Interviewer: What is the target, and where does the antibody sit on it?

Designer: It is 6,7-dimethyl-8-ribityllumazine synthase from Akkermansiaceae, an enzyme of riboflavin biosynthesis. The antibody Fv covers a helix and its neighbouring loops. All structures and binding effects here are computed, and none is measured.

Interviewer: The target sequence is MSSARITIVASRYNEQYTDALIENCIQELDIIMPGTRIEIVRVPGAYEVPVAVKRSIVLADKQPRVVIALGVIIKGSTDHADLIGASVTHSLQQIALDTLVPVIHEVILVNDEKQAFARCIGSALNRGREAARAATAMLELIEQPK

The starting Fv is VH: EVKLEESGGGLVQPGGSMKLSCAASGFTYGPPIIDWVRQSPEKGLEWVAEIFYFRGKLAIHYAESVKGRFTVSRDDSKSSVYLQMNSLRAEDTGIYYCSGEELYYWGQGTLVTVSA VL: QVVLTQSPGIMSASPGEKVTITCSASSSVDFMYWFQQKPGTSPKLWIYSTSDLVSGVPARFRGSGSGTSYSLTISRMEAEDAATYYCQQDDGESITFGGGTKLEIK

Computed backbone of the complex, before any changes:
């Protein structure tokens, strides 16, 4: 059997929004690539996402083709929001460059729950659905004959 | 498909009142965030009010220029949001839009003219 | 409330010219939004979260900035880009718009 084609690594913190990100991402993947195998890994917070992404690539018996990183950081809920966002962004980019496995970065930084709602639950600017579309685009790129 | 449709605009005298309606359909996840935004040649785009649910409770915000004169409400059973405008002034003249999901969706607008 | 000042108020550009529209905030904001509006139509969200293009917006558009200084750039002006552009912010209590920049084609 083939390995998991896509691994989703998602934080739990702000669960009502991160759960919606996951559900919207999966629903969009089902539309674009029906029957795709998806593995889901949950971690406590956004800061823990990069290590779980790296473990999912480096320590897996069967390496994923693409990893999708999901999370929600709300600035008003922590003094460290900007630092966490910057650290996660840098680390995820480095993991993708080091492993040549695409990592779709949708660990989002928002100002408040109204914005989190628009990005995670709303339809027009939904970052979970955007993550699925980006993952599909990268799968097409890496599966092209060279 | 999402649709927003404003109605209720027209001509009104200064000091008068008017109620606008926004029919907001096609939002499958539940009641959307709705904003009222108006536009005039002199002031351009001007946010008026916002209504949404925050942790199950209704949250409403108003622009300073309309506080105490305008009231927003919603009836989710009719998929509608309302803007009650009282003590209208000439500077309230403009096209009134309802907008959804962080100002992504827009109706066609309804014209409100406040003139003696 | 946060006041947004756009510059210039009106400008013209020839096809192929680079266009830069600026938006200055009276206090620091975290994200800037941009709208395009053509006569007789409703405004359209064009750029959100400072630099993210709405689906279908041409790649020649770019949003940038931070703090109190933001810009919308068109790398190569096209006739269809003639419109009025508004910046917008939301600080969680109130939403404010810039006064608009009317961009005309020469």
């Amino acid at each position: 059997m083939s390995s998991a084609r896509i691994t989703i690594v998602a934080s739990r913190y702000n669960e009502q929004y991160t759960d919606a990100l996951i559900e919207n991402c999966i629903q969009e993947l089902d539309i674009i690539m029906p029957g795709t195998r998806i593995e889901i890994v949950r971690v406590p917070g956004a800061y823990e996402v990069p290590v779980a992404v790296k473990r999912s690539i480096v320590l897996a018996d069967k390496q994923p083709r693409v990893v999708i990183a999901l999370g929600v950081i709300i600035k008003g809920s922590t003094d460290h929001a900007d630092l966490i966002g910057a650290s996660v962004t840098h680390s995820l980019q480095q993991i993708a460059l080091d492993t040549l496995v695409p990592v779709i970065h949708e660990v989002i930084l928002v100002n408040d729950e109204k914005q989190a709602f628009a990005r995670c639950i709303g339809s027009a600017l939904n970052r979970g659905r955007e993550a699925a579309r980006a993952a599909t685009a990268m799968l097409e790129l890496i599966e092209q004959p060279k | 498909e999402v649709k927003l449709e404003e109605s209720g605009g027209g001509l009104v005298q200064p000091g008068g009142s008017m109620k606008l309606s926004c029919a907001a359909s096609g939002f499958t996840y539940g009641p959307p965030i709705i904003d009222w935004v108006r536009q005039s040649p002199e002031k351009g785009l001007e946010w008026v009010a916002e209504i949404f649910y925050f942790r199950g409770k209704l949250a409403i915000h108003y622009a300073e220029s309309v506080k105490g004169r305008f009231t927003v409400s919603r009836d989710d059973s009719k998929s509608s949001v309302y803007l009650q405008m009282n003590s209208l002034r000439a500077e309230d003249t403009g096209i009134y839009y309802c907008s959804g999901e962080e100002l992504y969706y827009w109706g066609q607008g309804t014209l409100v003219t406040v003139s003696a | 409330q946060v006041v947004l000042t756009q510059s210039p108020g009106i400008m013209s550009a020839s096809p192929g010219e680079k266009v830069t529209i600026t938006c200055s905030a009276s206090s620091s904001v975290d994200f800037m939004y941009w709208f395009q509006q053509k006569p007789g139509t409703s405004p359209k969200l064009w750029i959100y979260s400072t630099s993210d293009l709405v689906s279908g917006v041409p790649a020649r558009f770019r949003g940038s900035g931070s703090g109190t200084s933001y810009s919308l750039t068109i790398s190569r002006m096209e006739a269809e880009d003639a419109a009025t552009y508004y910046c917008q912010q939301d600080d969680g209590e109130s939403i404010t718009f810039g006064g608009g920049t009317k961009l005309e084609i020469k």

Numbering runs sequentially along each chain. HC and LC mark the antibody's heavy and light chains, and unprefixed residues are the target's. Each design builds on the incumbent, the best so far.

First come HC E101W and HC E102Y in CDR-H3. HC E101 lies against G122 and hydrogen-bonds to S123 and the backbone of S123 and A124. HC E102 touches A118 and forms a salt bridge with R119. Is this variant a weaker or stronger partner?

Designer: Far weaker, the prediction says. No reliable pose emerges. Aromatic rings may be too bulky here and cannot reproduce the glutamates' bonding, but neither substitution can be blamed alone.

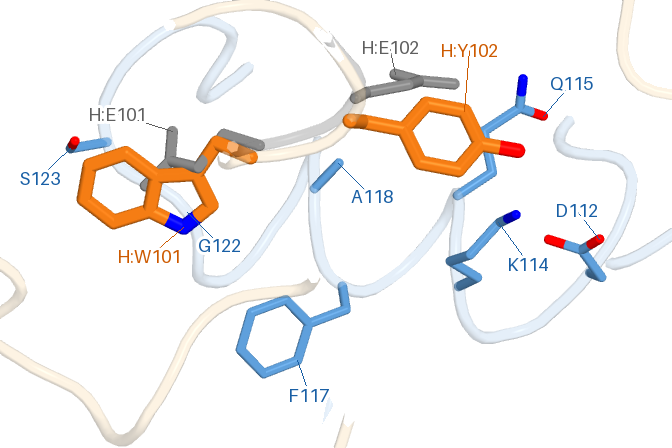
HC E101W and HC E102Y overlaid on the earlier pose near A118, G122 and S123, with old side chains gray, new ones orange and target residues blue. Here and below, any dashes link polar atoms that lie close in one sampled model; some don't hold up in repeat predictions, and the text doesn't count them.

Interviewer: HC Y29, in CDR-H1, rests on F117, I121 and G122. Weaker or stronger with HC Y29W?

Designer: Weaker, as modelled. Tryptophan keeps those contacts and reaches S123, while HC E101 loses a hydrogen bond to S123. The larger ring may disturb that loop, and a new salt bridge from LC D52 to R127 does not compensate.

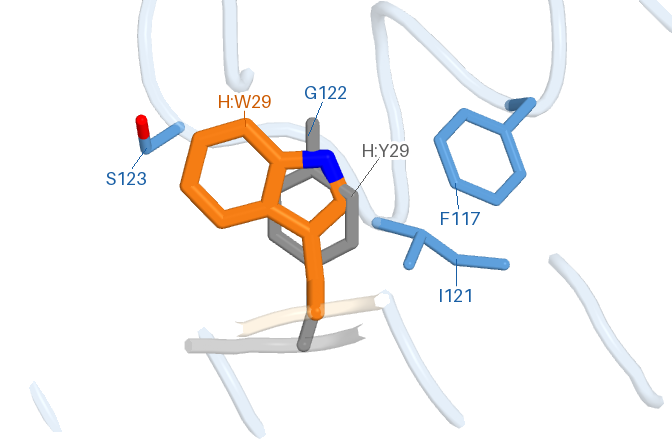
HC Y29W with F117, I121, G122 and S123.

Interviewer: HC R55, in CDR-H2, forms a salt bridge with E113. Does HC R55E make the binder less effective?

Designer: No, it is predicted to be about equally effective. The glutamate puts a like charge near E113, yet the reversal is tolerated, so that bridge probably contributes little. The incumbent stays.

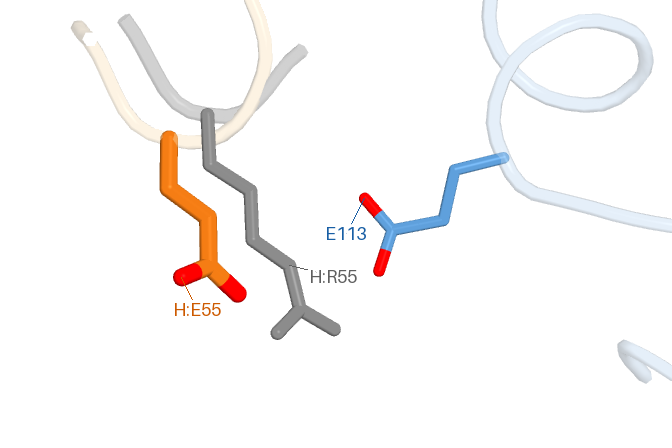
HC R55E beside E113.

Interviewer: HC I33, in CDR-H1, sits against K114 and F117. How does HC I33L compare with the incumbent?

Designer: Its computed binding is much the same, so it is not kept. Leucine retains K114 and loses F117. A similarly sized hydrophobic side chain apparently suffices.

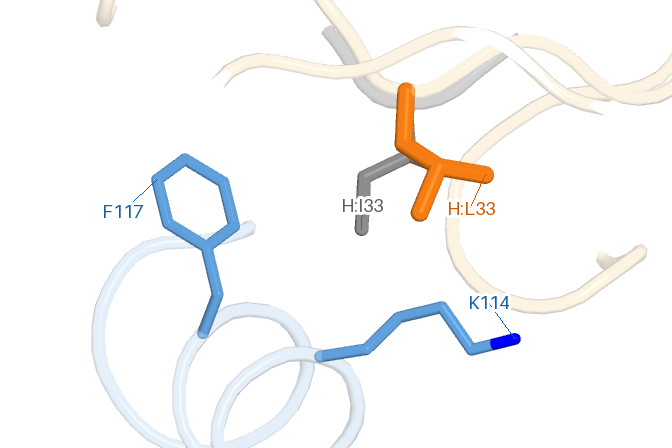
HC I33L with K114 and F117.

Interviewer: LC F31, in CDR-L1, leans on L109, V110 and N111. Suppose LC F31E were present. Would this be a poorer binder?

Designer: No, a better one by prediction, and it becomes the incumbent. Glutamate trades the ring's packing for hydrogen bonds to N111 and Q115, while LC D30 stops packing against K75. Those target amides can donate hydrogen bonds, which likely suits a carboxylate better than a phenyl ring.

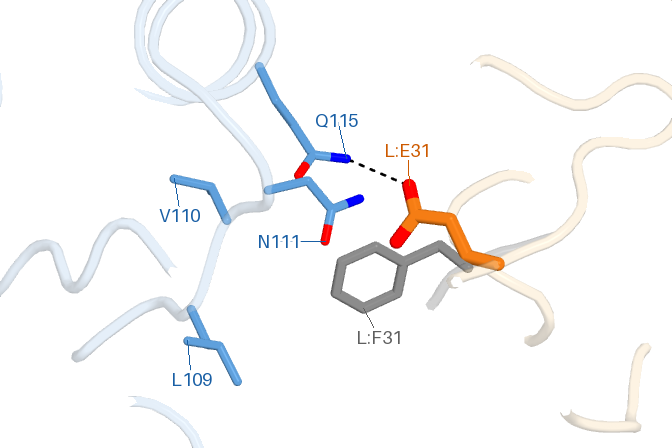
LC F31E with L109, V110, N111 and Q115.

Interviewer: Next is HC E102L, replacing the glutamate that touches A118 and pairs with R119. Is that a weaker or stronger partner?

Designer: Apparently neither, in the model, and it is not adopted. Leucine lies against K114, Q115 and A118. LC Y48 and LC S49 let go of R119, R127 swaps LC Y48 for LC D52, and LC D90 nears the like-charged D112. The new packing may offset the lost salt bridge.

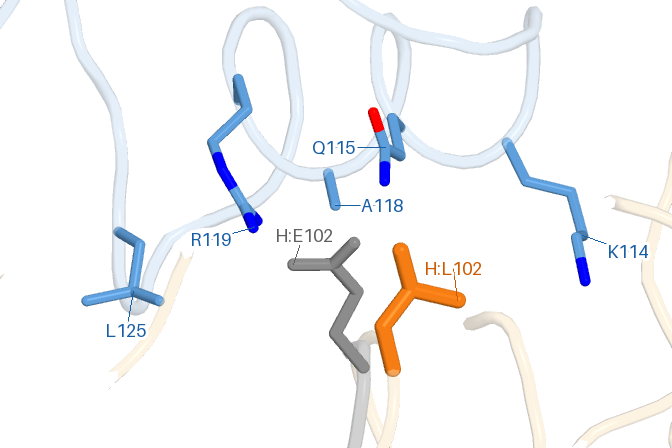
HC E102L with K114, Q115, A118 and R119.

Interviewer: Now HC E102R comes with LC S49L, in CDR-L2. Both original residues bond to R119. Weaker or stronger?

Designer: Much weaker, the prediction suggests, with no dependable pose. Arginine would bring positive charge near R119 and K114, and leucine cannot replace serine's hydrogen bond. Either could matter, and this design cannot separate them.

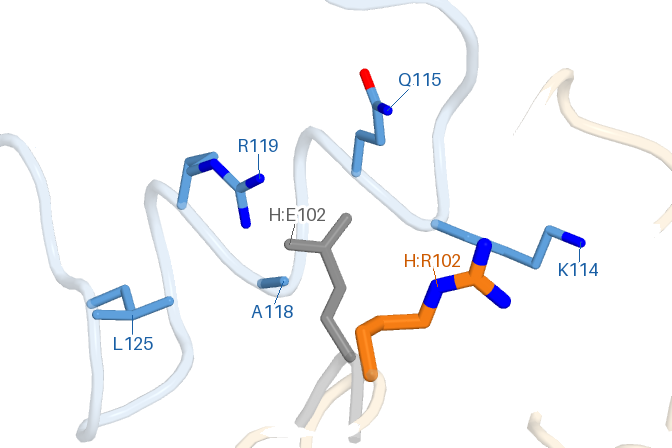
HC E102R with K114, Q115, A118 and R119.

Interviewer: Does HC Y29E, replacing the ring that covers F117, I121 and G122, make the binder less effective?

Designer: Yes, it is expected to be less effective. Glutamate touches only I121. A charged side chain is plausibly a poor substitute for tyrosine on this nonpolar patch.

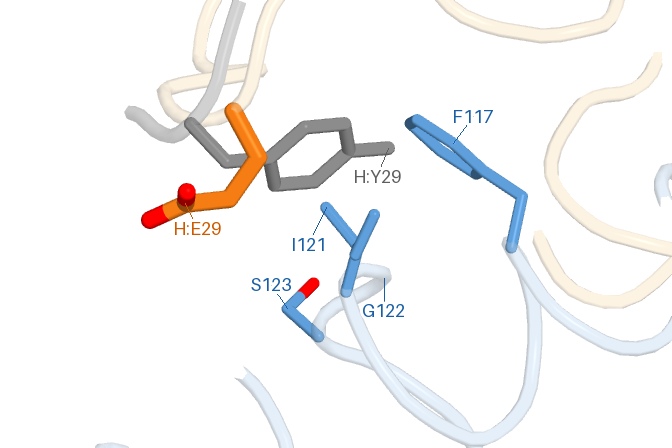
HC Y29E with F117, I121, G122 and S123.

Interviewer: LC E31 hydrogen-bonds to N111 and Q115, and LC D90, in CDR-L3, forms a salt bridge with K114. How does LC E31N with LC D90N compare with the incumbent?

Designer: It is predicted to bind more weakly. Both asparagines only graze those partners. HC I33 also loses F117, though the LC G92 backbone gains a hydrogen bond to K114. Losing the carboxylates probably loosens this polar region, but their separate shares are unknown.

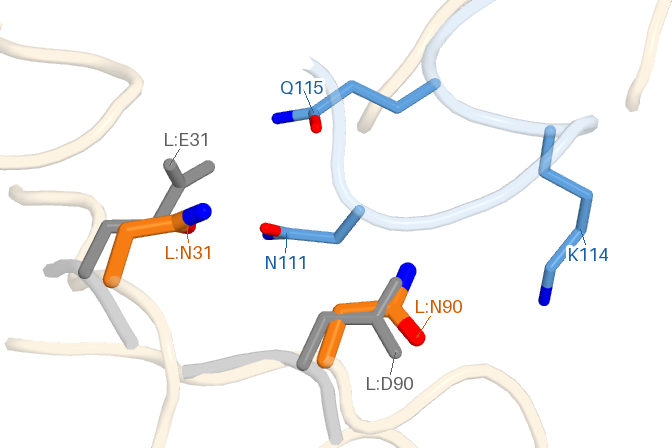
LC E31N and LC D90N with N111, K114 and Q115.

Interviewer: HC Y105, in CDR-H3, hydrogen-bonds to S123 and rests on A124. Would HC Y105K give a poorer binder?

Designer: Yes, a far poorer one in the prediction, with no convincing pose. Tyrosine offers both a flat surface and a hydroxyl to this loop, which a flexible, charged lysine presumably cannot match.

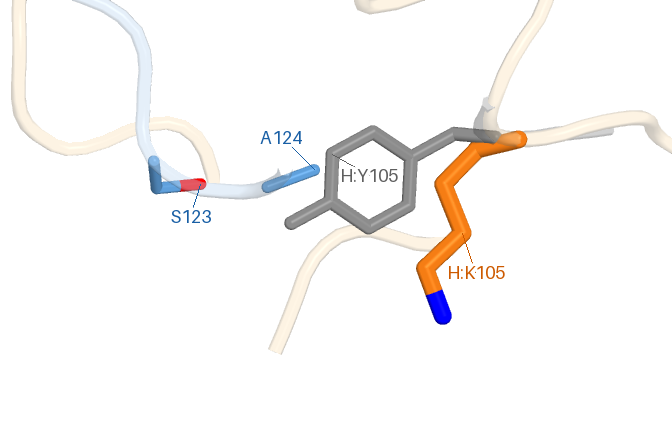
HC Y105K with S123 and A124.

Interviewer: Next, HC Y29D joins HC I33L. The old residues both touch F117, with the tyrosine also on I121 and G122 and the isoleucine on K114. A weaker or stronger partner?

Designer: Neither, as computed, so the incumbent stays. Aspartate makes no lasting contact, and leucine keeps only K114. HC P32 and HC F52 take up F117, and HC F52 reaches E113 as HC F54 and HC R55 leave it. HC E101 loses a bond to S123. The repacking may compensate for the missing tyrosine, though why glutamate fares worse at that position remains uncertain.

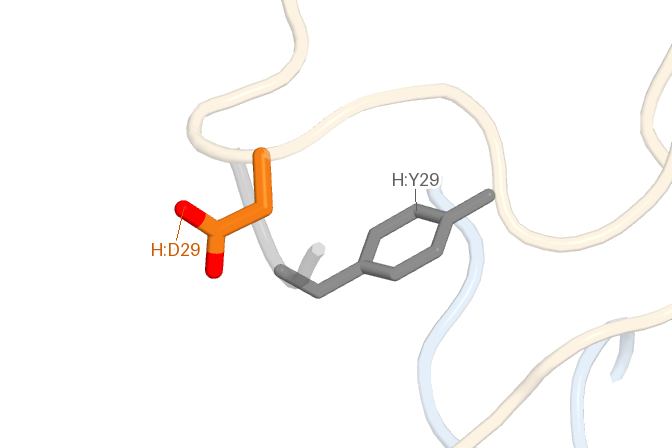
HC Y29D, with the old binder overlaid on the new pose and no target residue near enough to draw.

Interviewer: Weaker or stronger with HC E102Q, which neutralizes the glutamate touching A118 and R119?

Designer: Neither, by prediction, and it is not kept. Glutamine contacts K114 and A118, and LC Y48 loses its hydrogen bond to R127. As with leucine, a medium-sized neutral side chain seems able to do without the R119 salt bridge.

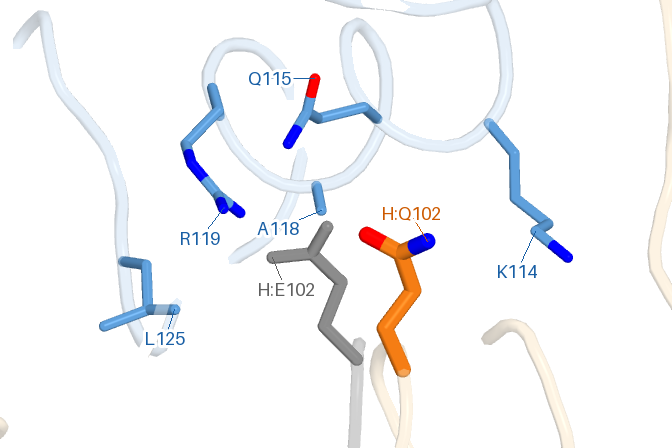
HC E102Q with K114, Q115, A118 and R119.

Interviewer: Take HC I33E with HC E102S. The isoleucine touches K114 and F117, and the glutamate A118 and R119. Is the binder less effective?

Designer: Yes, far less effective as modelled. HC E33 and HC D35 both gain salt bridges to K114, and LC Y48 bonds to E130, but serine hardly reaches the helix. LC E31 and LC Y33 lose their bonds to Q115, and LC D30 leaves N111 and nears the like-charged D82. Crowded acids or a gap left by serine could be responsible. Either way, added salt bridges do not guarantee improvement.

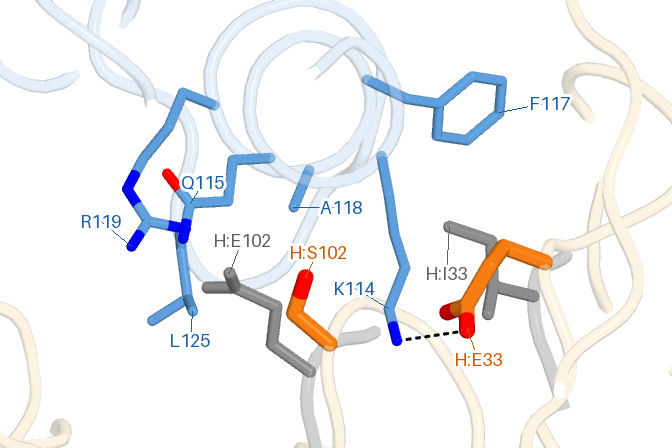
HC I33E and HC E102S with K114, Q115, F117, A118 and R119.

Interviewer: HC P32, in CDR-H1, and LC E93, in CDR-L3, have no lasting target contact. How does HC P32A with LC E93K compare with the incumbent?

Designer: It is predicted to bind more tightly and becomes the incumbent. Alanine now touches F117, as do HC F52 and HC F54. HC F52 gains E113 while HC F54 and HC R55 leave it, and HC Y29 loses G122. Removing proline may let the loops settle around F117. The lysine makes no lasting contact but could act through charge, so neither substitution gets sole credit.

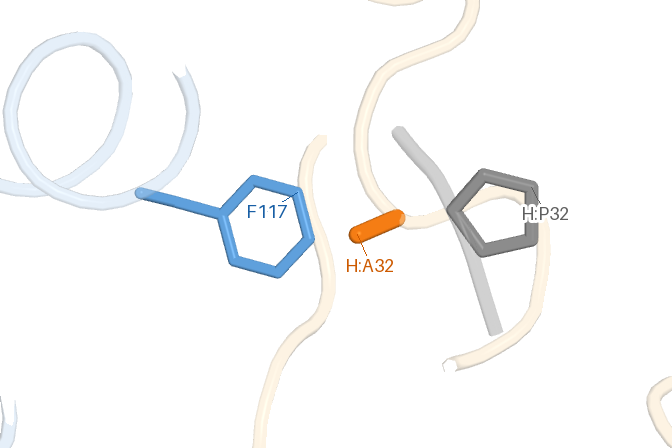
HC P32A beside F117.

Interviewer: Which design is best overall?

Designer: That last one, carrying LC F31E, HC P32A and LC E93K. It is predicted to bind far better than the start, with a confidently modelled interface. Its sequence is VH: EVKLEESGGGLVQPGGSMKLSCAASGFTYGPAIIDWVRQSPEKGLEWVAEIFYFRGKLAIHYAESVKGRFTVSRDDSKSSVYLQMNSLRAEDTGIYYCSGEELYYWGQGTLVTVSA VL: QVVLTQSPGIMSASPGEKVTITCSASSSVDEMYWFQQKPGTSPKLWIYSTSDLVSGVPARFRGSGSGTSYSLTISRMEAEDAATYYCQQDDGKSITFGGGTKLEIK

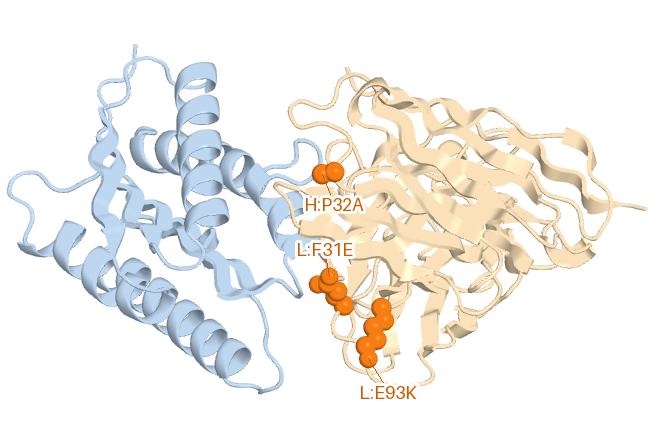
The final complex, with the target pale blue, the binder pale orange and side chains that differ from the start as orange spheres.

Interviewer: What does this target want from a binder?

Designer: The predictions favor nonpolar cover for F117 and I121, supplied by HC Y29, HC A32, HC I33, HC F52 and HC F54. They favor glutamate at LC 31, facing N111 and Q115, and tyrosine at HC 105, against S123 and A124.

The best model also has HC E101 bonding to that loop's backbone, HC E50 and LC D90 pairing with K114, and LC Y33, LC Y48 and LC S49 around R119, though none is varied alone. HC 102 accepts glutamate, glutamine or leucine, and HC 55 tolerates either charge.

The predictions argue against lysine at HC 105 and tryptophan or glutamate at HC 29. They also disfavor these pairings: aromatics at HC 101 and HC 102, HC E102R with LC S49L, HC I33E with HC E102S, and asparagines at LC 31 and LC 90.